# Designing a minibinder against thioredoxin

Our target was thioredoxin from Eubacteriales.

Target sequence: MAELKITKNNFEAEVVRSELPVLLDFWAPWCAPCRMLSPVVEQIAGEYEGKAKVGKVNVDEEQELAAAFGVSSIPMVVVVKAGKVQAASVGFQPKAQLAAMLEKEI

Starting binder sequence: GSEEFRRAYEEIKEETLEELRERGASEADLEEFVELFRMYAEYNAEYYPSDPEAYRRELREYAEASVELLREEGYIR

Folding the sequences together gives this model.
Amino acid sequence: MAELKITKNNFEAEVVRSELPVLLDFWAPWCAPCRMLSPVVEQIAGEYEGKAKVGKVNVDEEQELAAAFGVSSIPMVVVVKAGKVQAASVGFQPKAQLAAMLEKEI
Amino acid sequence: GSEEFRRAYEEIKEETLEELRERGASEADLEEFVELFRMYAEYNAEYYPSDPEAYRRELREYAEASVELLREEGYIR
């Protein structure tokens, strides 16, 4: 249900060692398309509770994580499974496309 | 067409604003919701140009998720 706030302090436990696939939303407060995407990401978190995890990474606060994922444009959504990036999209995408990326890993 | 889309947009917006006000949303939060909801509605009108059922469903689900986000973040009860 609840989206996770992902930081350098919990990334290993919540993402790398996750038994479920993890959808990561890289965003910033100044990014209007990111803010427009946030409720879509929340919908996905609710719909996939128990099947996948959803985390948000604030790139202003987590510059090293953003760099590690090669984030150069936001919003950027990444699906991680078994510690490895499986898919990524850049820019606003409809819920159906983001959900499909995640479903491929469930 | 466009009247069905406009009616869905206005109804969901007003219902959501009423709920947000009752739950303690600030004026700034109300304004942010309206701006983002308008952008989302415009996107979906282009994406679902001939499917008012899908359009209404998308907007309602988005509004509900917007409310849940504000609650989770402590901006409303």

All structures and mutation effects here were inferred by computational prediction, not measured.

## 1. E72R

We began with E72R, which strengthened predicted binding. Glu72, on the binder's third helix, had sat close to the target's Glu42, one negative charge beside another. Arginine turned that likely repulsion into a salt bridge and also packed against the target's Ala2. This design became the parent sequence.

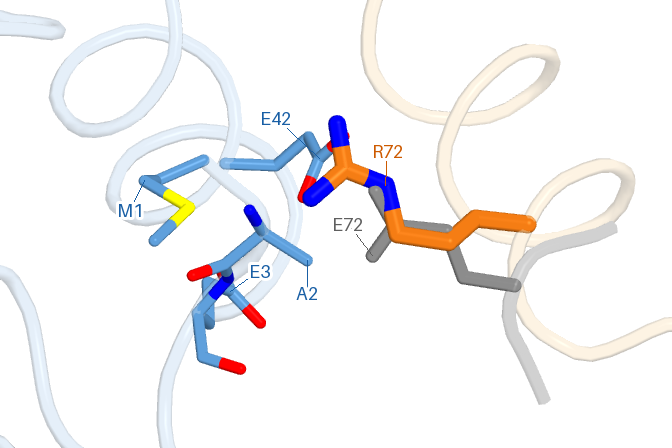
E72R beside the target's Ala2, Glu3 and Glu42, with the old side chain gray, the new one orange and target residues blue. Only one of the repeated predictions is pictured each time, with dashes for its possible hydrogen bonds; the text follows the consensus of the predictions, so the two can differ.

## 2. Y43F

Next came Y43F, on the second helix, and the design ranked higher. Both the old ring and the new one lay against the target's Phe92 and Pro94, so the contacts alone did not explain the gain. Perhaps this nonpolar patch preferred a ring without a hydroxyl. The mutation was kept.

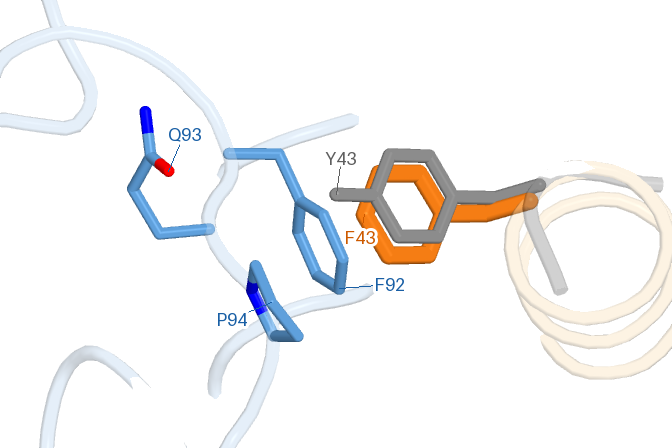
Y43F with the target's Phe92, Gln93 and Pro94.

## 3. Y47F

One helical turn along, the same substitution, Y47F, weakened predicted binding. Phenylalanine rested on the target's Pro94 just as tyrosine had, leaving no visible reason for the drop. Notice that removing a hydroxyl gave opposite results at neighboring sites. The parent sequence kept Tyr47.

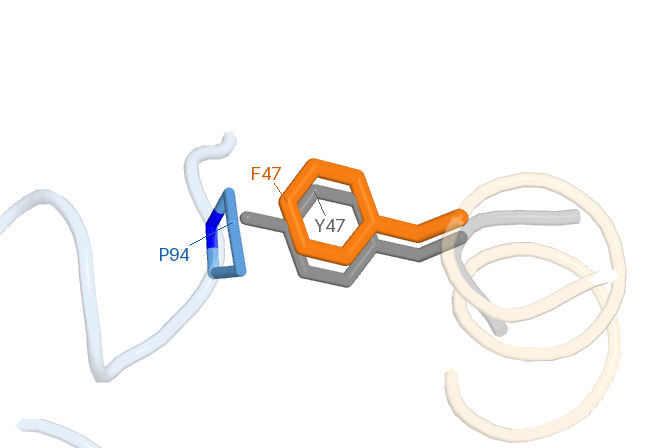
Y47F with the target's Pro94.

## 4. E18R, Y47F and E68R

This step combined E18R, Y47F and E68R, and it ranked above the parent sequence. Position 18, on the first helix, made no lasting target contact either way, and Phe47 again lay on the target's Pro94. On the third helix, Glu68 had faced the like charge of the target's Glu42, whereas Arg68 packed against it and formed a salt bridge. That reversal was the likeliest source of the gain, though it was not tested alone. All three mutations went forward, including Y47F despite its earlier result.

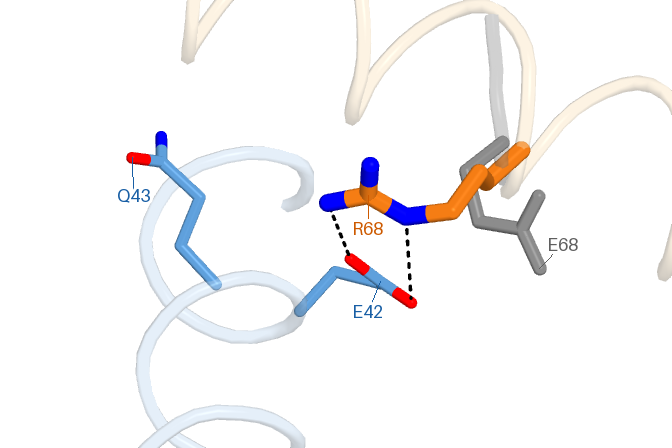
E68R with the target's Glu42 and Gln43.

## 5. E32S and R72K

With E32S and R72K together, predicted binding was far weaker, and the model could not place the binder reliably. In the parent sequence, Glu32 on the second helix paired with the target's Arg35, while Arg72 by now bridged to the target's Glu3 as well as Glu42. Serine has no charge, and lysine lacks arginine's broad, forked tip. Either loss could have mattered, and neither mutation was kept.

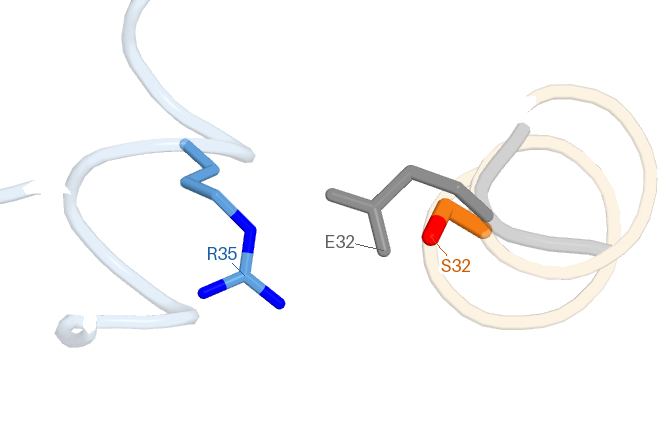
E32S near the target's Arg35, with the variant laid onto the earlier design's pose.

## 6. A65N

A65N ranked far lower and was discarded. Ala65, on the third helix, had nestled against the target's Pro39 and Gln43; with asparagine, no trustworthy binding arrangement emerged. The helices probably approached too closely here to admit a larger, polar side chain.

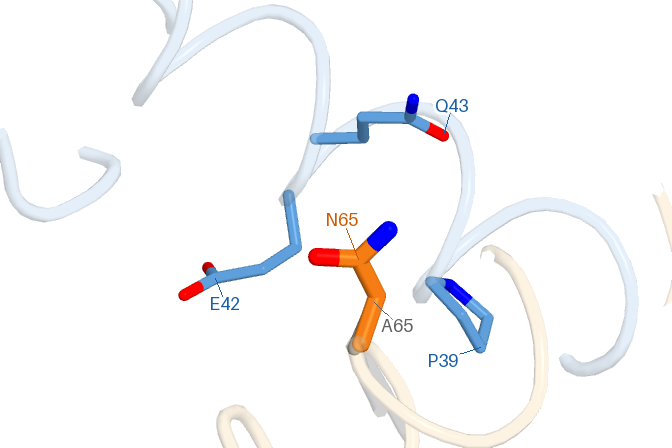
A65N with the target's Pro39, Glu42 and Gln43.

## 7. L36K and L69H

Pairing L36K with L69H made predicted binding much weaker. Leu36, on the second helix, had packed against the target's Arg35 and Met36, and Leu69, on the third, against its Ser38, Pro39 and Glu42. Now the binder shifted, bringing Lys36 onto the target's Met36 and Phe92, and His69 onto its Arg35, Ser38 and Pro39.

The binder's Asp29 took over the salt bridge to Arg35 from its Glu32, while its Met39 and Tyr40 lost contact with the target's Met36 and Val40, respectively. Polar replacements seemed to unsettle the hydrophobic packing, though their effects could not be separated. Both leucines stayed.

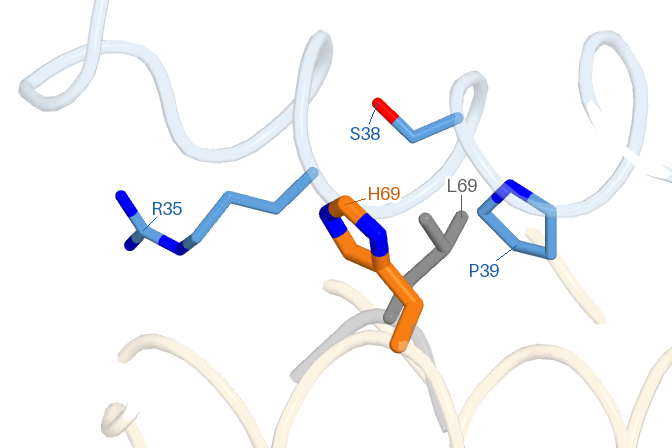
L69H with the target's Arg35, Ser38 and Pro39, with the old binder laid onto the new pose.

## 8. E32V

On its own, E32V dropped the design far below the parent sequence. Where glutamate had formed a salt bridge with the target's Arg35, the short, uncharged valine only grazed it. That suggested the charge pair mattered, and might also account for step 5. Glu32 was retained.

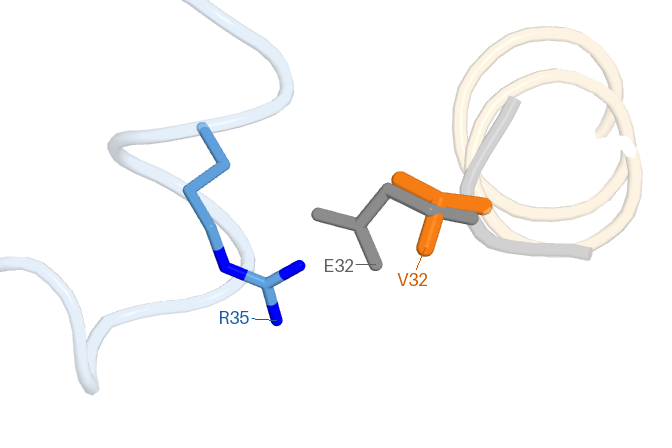
E32V with the target's Arg35.

## 9. Y62W and L69F

Y62W with L69F gave far weaker predicted binding and no dependable model of the complex. Tyr62, on the third helix, had packed against the target's Met36, Pro39 and Val40 and hydrogen-bonded to the backbone of Met36. Tryptophan might have crowded that site, or phenylalanine might have fitted poorly where Leu69 met the target's helix. Both were dropped.

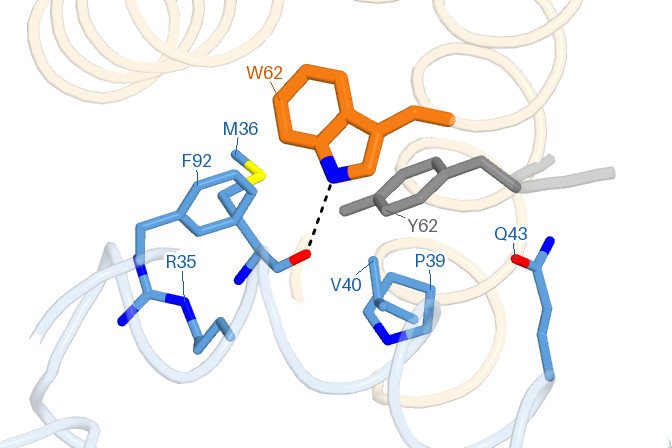
Y62W among target residues including Met36, Pro39, Val40 and Phe92.

## 10. Y62I

The single mutation Y62I also ranked much lower, with the binder's placement uncertain. Isoleucine is hydrophobic, but it has neither tyrosine's reach nor a hydroxyl to offer the backbone of the target's Met36. Being nonpolar was apparently not enough, and Tyr62 remained.

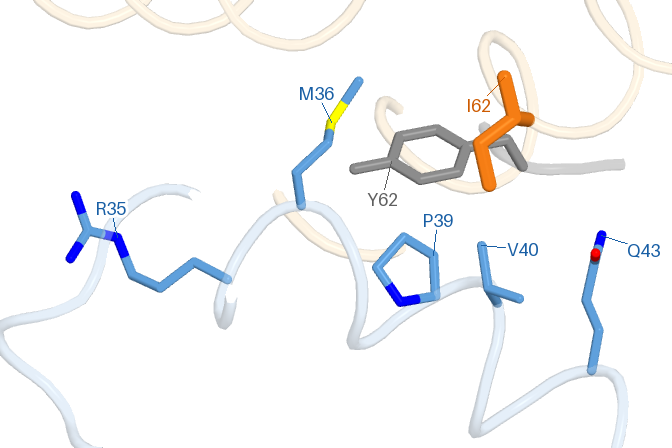
Y62I with the target's Met36, Pro39 and Val40.

## 11. Y62K and R68N

Predicted binding fell sharply with Y62K and R68N, and no convincing complex formed in the model. Lysine put a charge where a ring had met the target's nonpolar Met36, Pro39 and Val40, and asparagine could not supply Arg68's salt bridge to the target's Glu42. Both changes plausibly hurt, and the parent sequence stood.

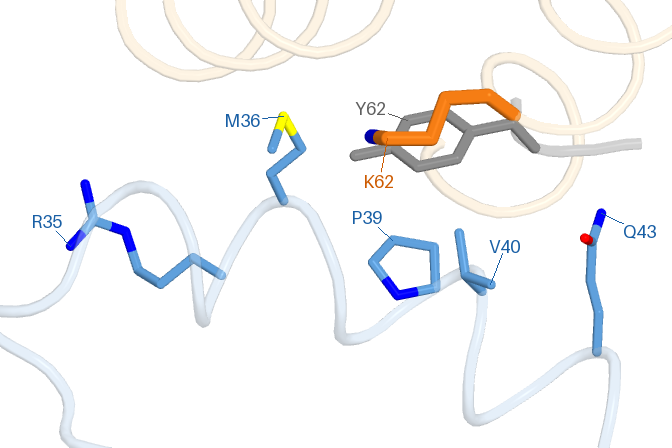
Y62K with the target's Met36, Pro39 and Val40.

## 12. R68E and L69E

R68E and L69E together ranked far lower. Glu68 exchanged the salt bridge with the target's Glu42 for a like-charge encounter. Glu69 gave up leucine's packing on the target's Pro39 and Glu42 and sat near its acidic Glu3 and Glu42.

There were gains, too: Glu69 hydrogen-bonded to the target's Ser38 and paired with its Lys56, and the binder's Ser66 touched the target's Pro39. Repulsion and lost packing presumably outweighed them, and the pair was set aside.

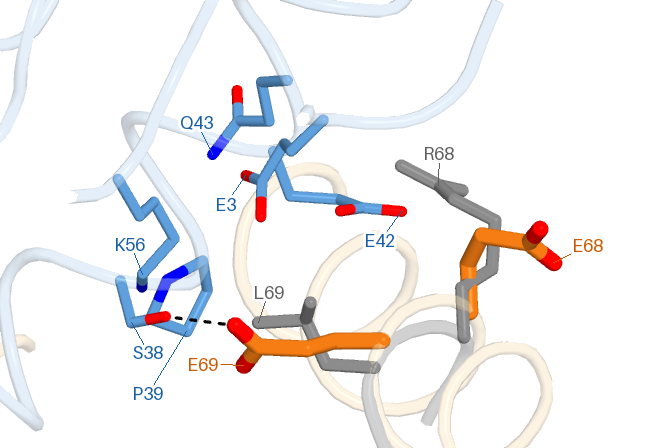
L69E and R68E among target residues including Glu3, Ser38, Glu42 and Lys56.

## 13. Y40L and L69R

When Y40L was combined with L69R, predicted binding was much weaker and the binder could not be positioned with confidence. Tyr40, on the second helix, had spanned the target's Met36, Val40 and Phe92, a reach leucine might not match. Arg69 brought a charge to the spot where leucine had packed on the target's Ser38, Pro39 and Glu42. Either could have been responsible, and neither went forward.

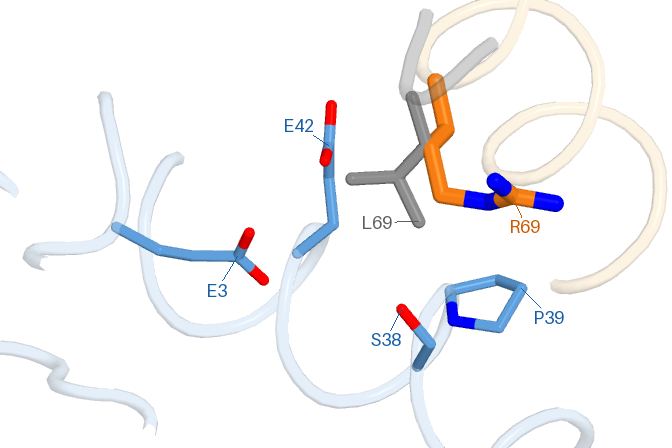
L69R with the target's Glu3, Ser38, Pro39 and Glu42.

## 14. N44M and L69I

N44M plus L69I ranked higher. Asn44, on the second helix, had made no consistent target contact, but methionine reached the target's Pro94. Ile69 preserved leucine's packing on the target's Ser38, Pro39 and Glu42. Meanwhile, the binder's Tyr40 lost touch with the target's Val40, and its Arg72 with the target's Ala2. The added nonpolar contact might have helped, as might isoleucine's shape. Both entered the parent sequence.

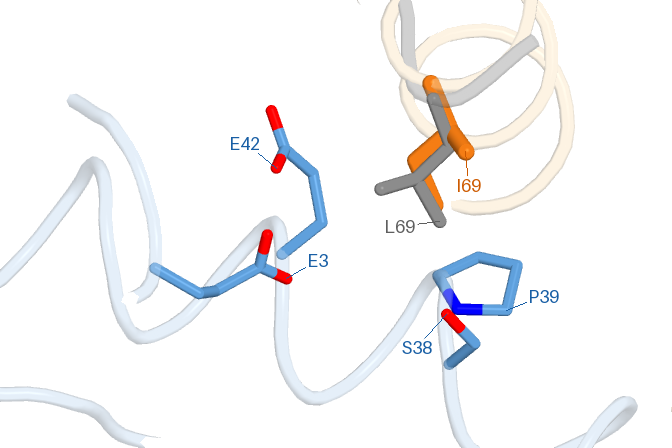
L69I with the target's Glu3, Ser38, Pro39 and Glu42.

## 15. E46R and Y75E

Predicted binding grew stronger with E46R and Y75E, and both were carried forward. Neither position 46, on the second helix, nor position 75, in a loop, held a target contact before or after. The binder's Arg72 returned to the target's Ala2, but the contacts offered little else to explain the gain.

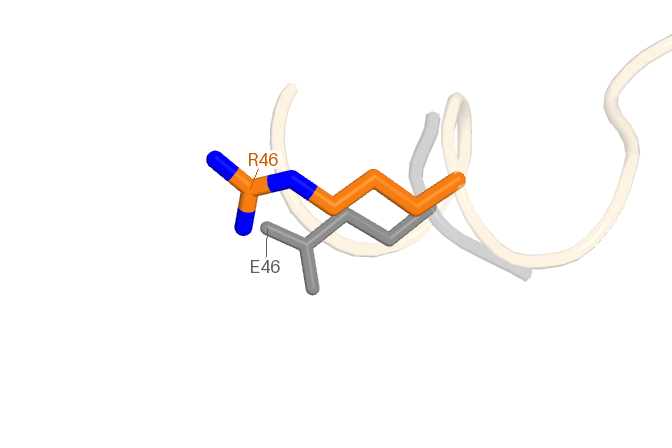
E46R, with no target residue close enough to be drawn.

## 16. F5Y and A54V

F5Y and A54V lifted the design above the parent sequence and were adopted. These sites, on the first and third helices, had no regular target contact with old or new side chains. The binder's Phe47 did gain contact with the target's Gln97, so the effect might have been indirect, through the way the helices settled.

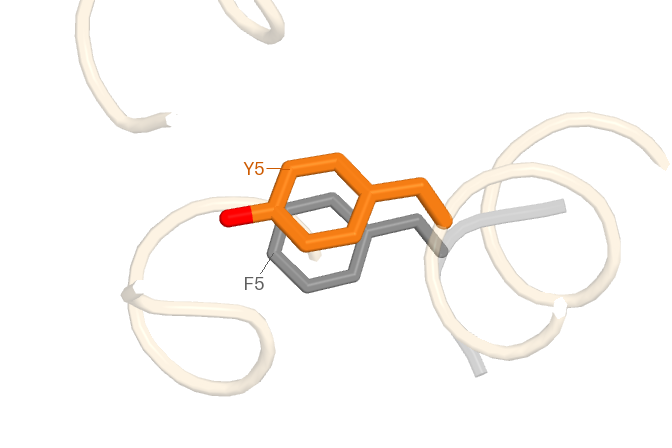
F5Y, with no target residue close enough to be drawn.

## 17. I69E

I69E made predicted binding far weaker. Isoleucine had packed on the target's Ser38, Pro39 and Glu42, whereas glutamate held no stable contact. The binder shifted, and its Phe47 left the target's Gln97. This isolated one substitution from step 12 and suggested that an acid suited this site poorly. Ile69 stayed.

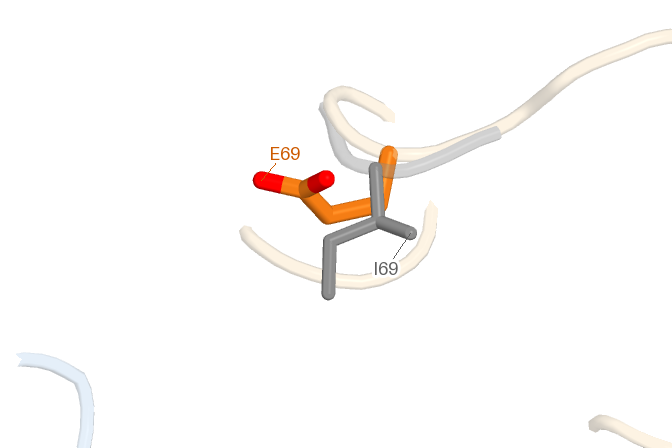
I69E, with the old binder laid onto the new pose and no target residue close enough to be drawn.

## 18. Y62L and R68T

Y62L with R68T ranked far lower, leaving no reliable binding arrangement. Leucine could not make Tyr62's hydrogen bond to the target's Met36 backbone, nor threonine Arg68's salt bridge to the target's Glu42. The two losses could not be disentangled, and the parent sequence was unchanged.

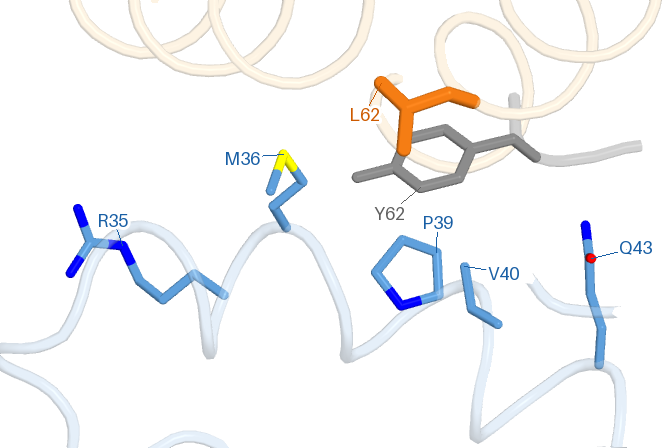
Y62L with the target's Met36, Pro39 and Val40.

## What the predictions favored

The best design came from step 16. It ranked far above the start, with a confidently predicted interface.

Final binder sequence: GSEEYRRAYEEIKEETLRELRERGASEADLEEFVELFRMYAEFMARFYPSDPEVYRRELREYAEASVRILRREGEIR

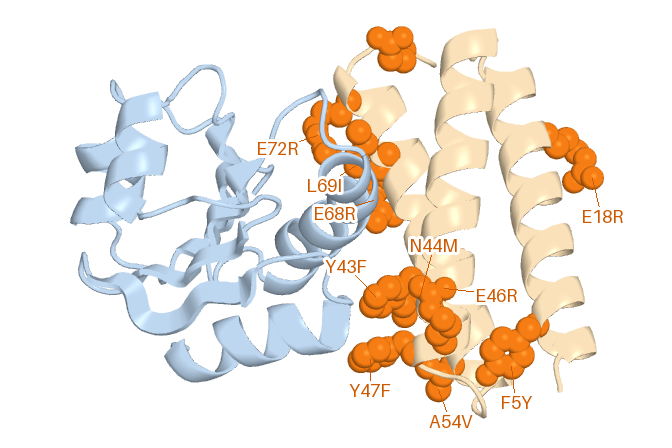
The final complex, with the target pale blue, the binder pale orange and side chains that differ from the start as orange spheres.

So what did this target want? At the center, the predictions favored binder Tyr62, packed on the target's Met36, Pro39 and Val40 and hydrogen-bonded to its backbone; every design that replaced it ranked far lower. Nearby, they favored a small Ala65 and an aliphatic leucine or isoleucine at position 69, against the target's Pro39.

The second helix supplied a hydrophobic face. The binder's Leu36, Met39 and Tyr40 covered the target's Met36, and its Phe43, Met44 and Phe47 gathered around the target's Pro94. Of these, only Phe43 was shown to help by itself, and Phe47 alone had ranked below tyrosine.

At the edges, the predictions favored complementary charges: binder Glu32 opposite the target's Arg35, and arginines at 68 and 72 facing its acidic patch around Glu42. The binder's Glu61 paired with the target's Lys95 but was never varied. What they argued against was placing acids near the target's Glu42, removing the charge that met its Arg35, enlarging binder position 65, or disturbing the hydrophobic center with polar side chains.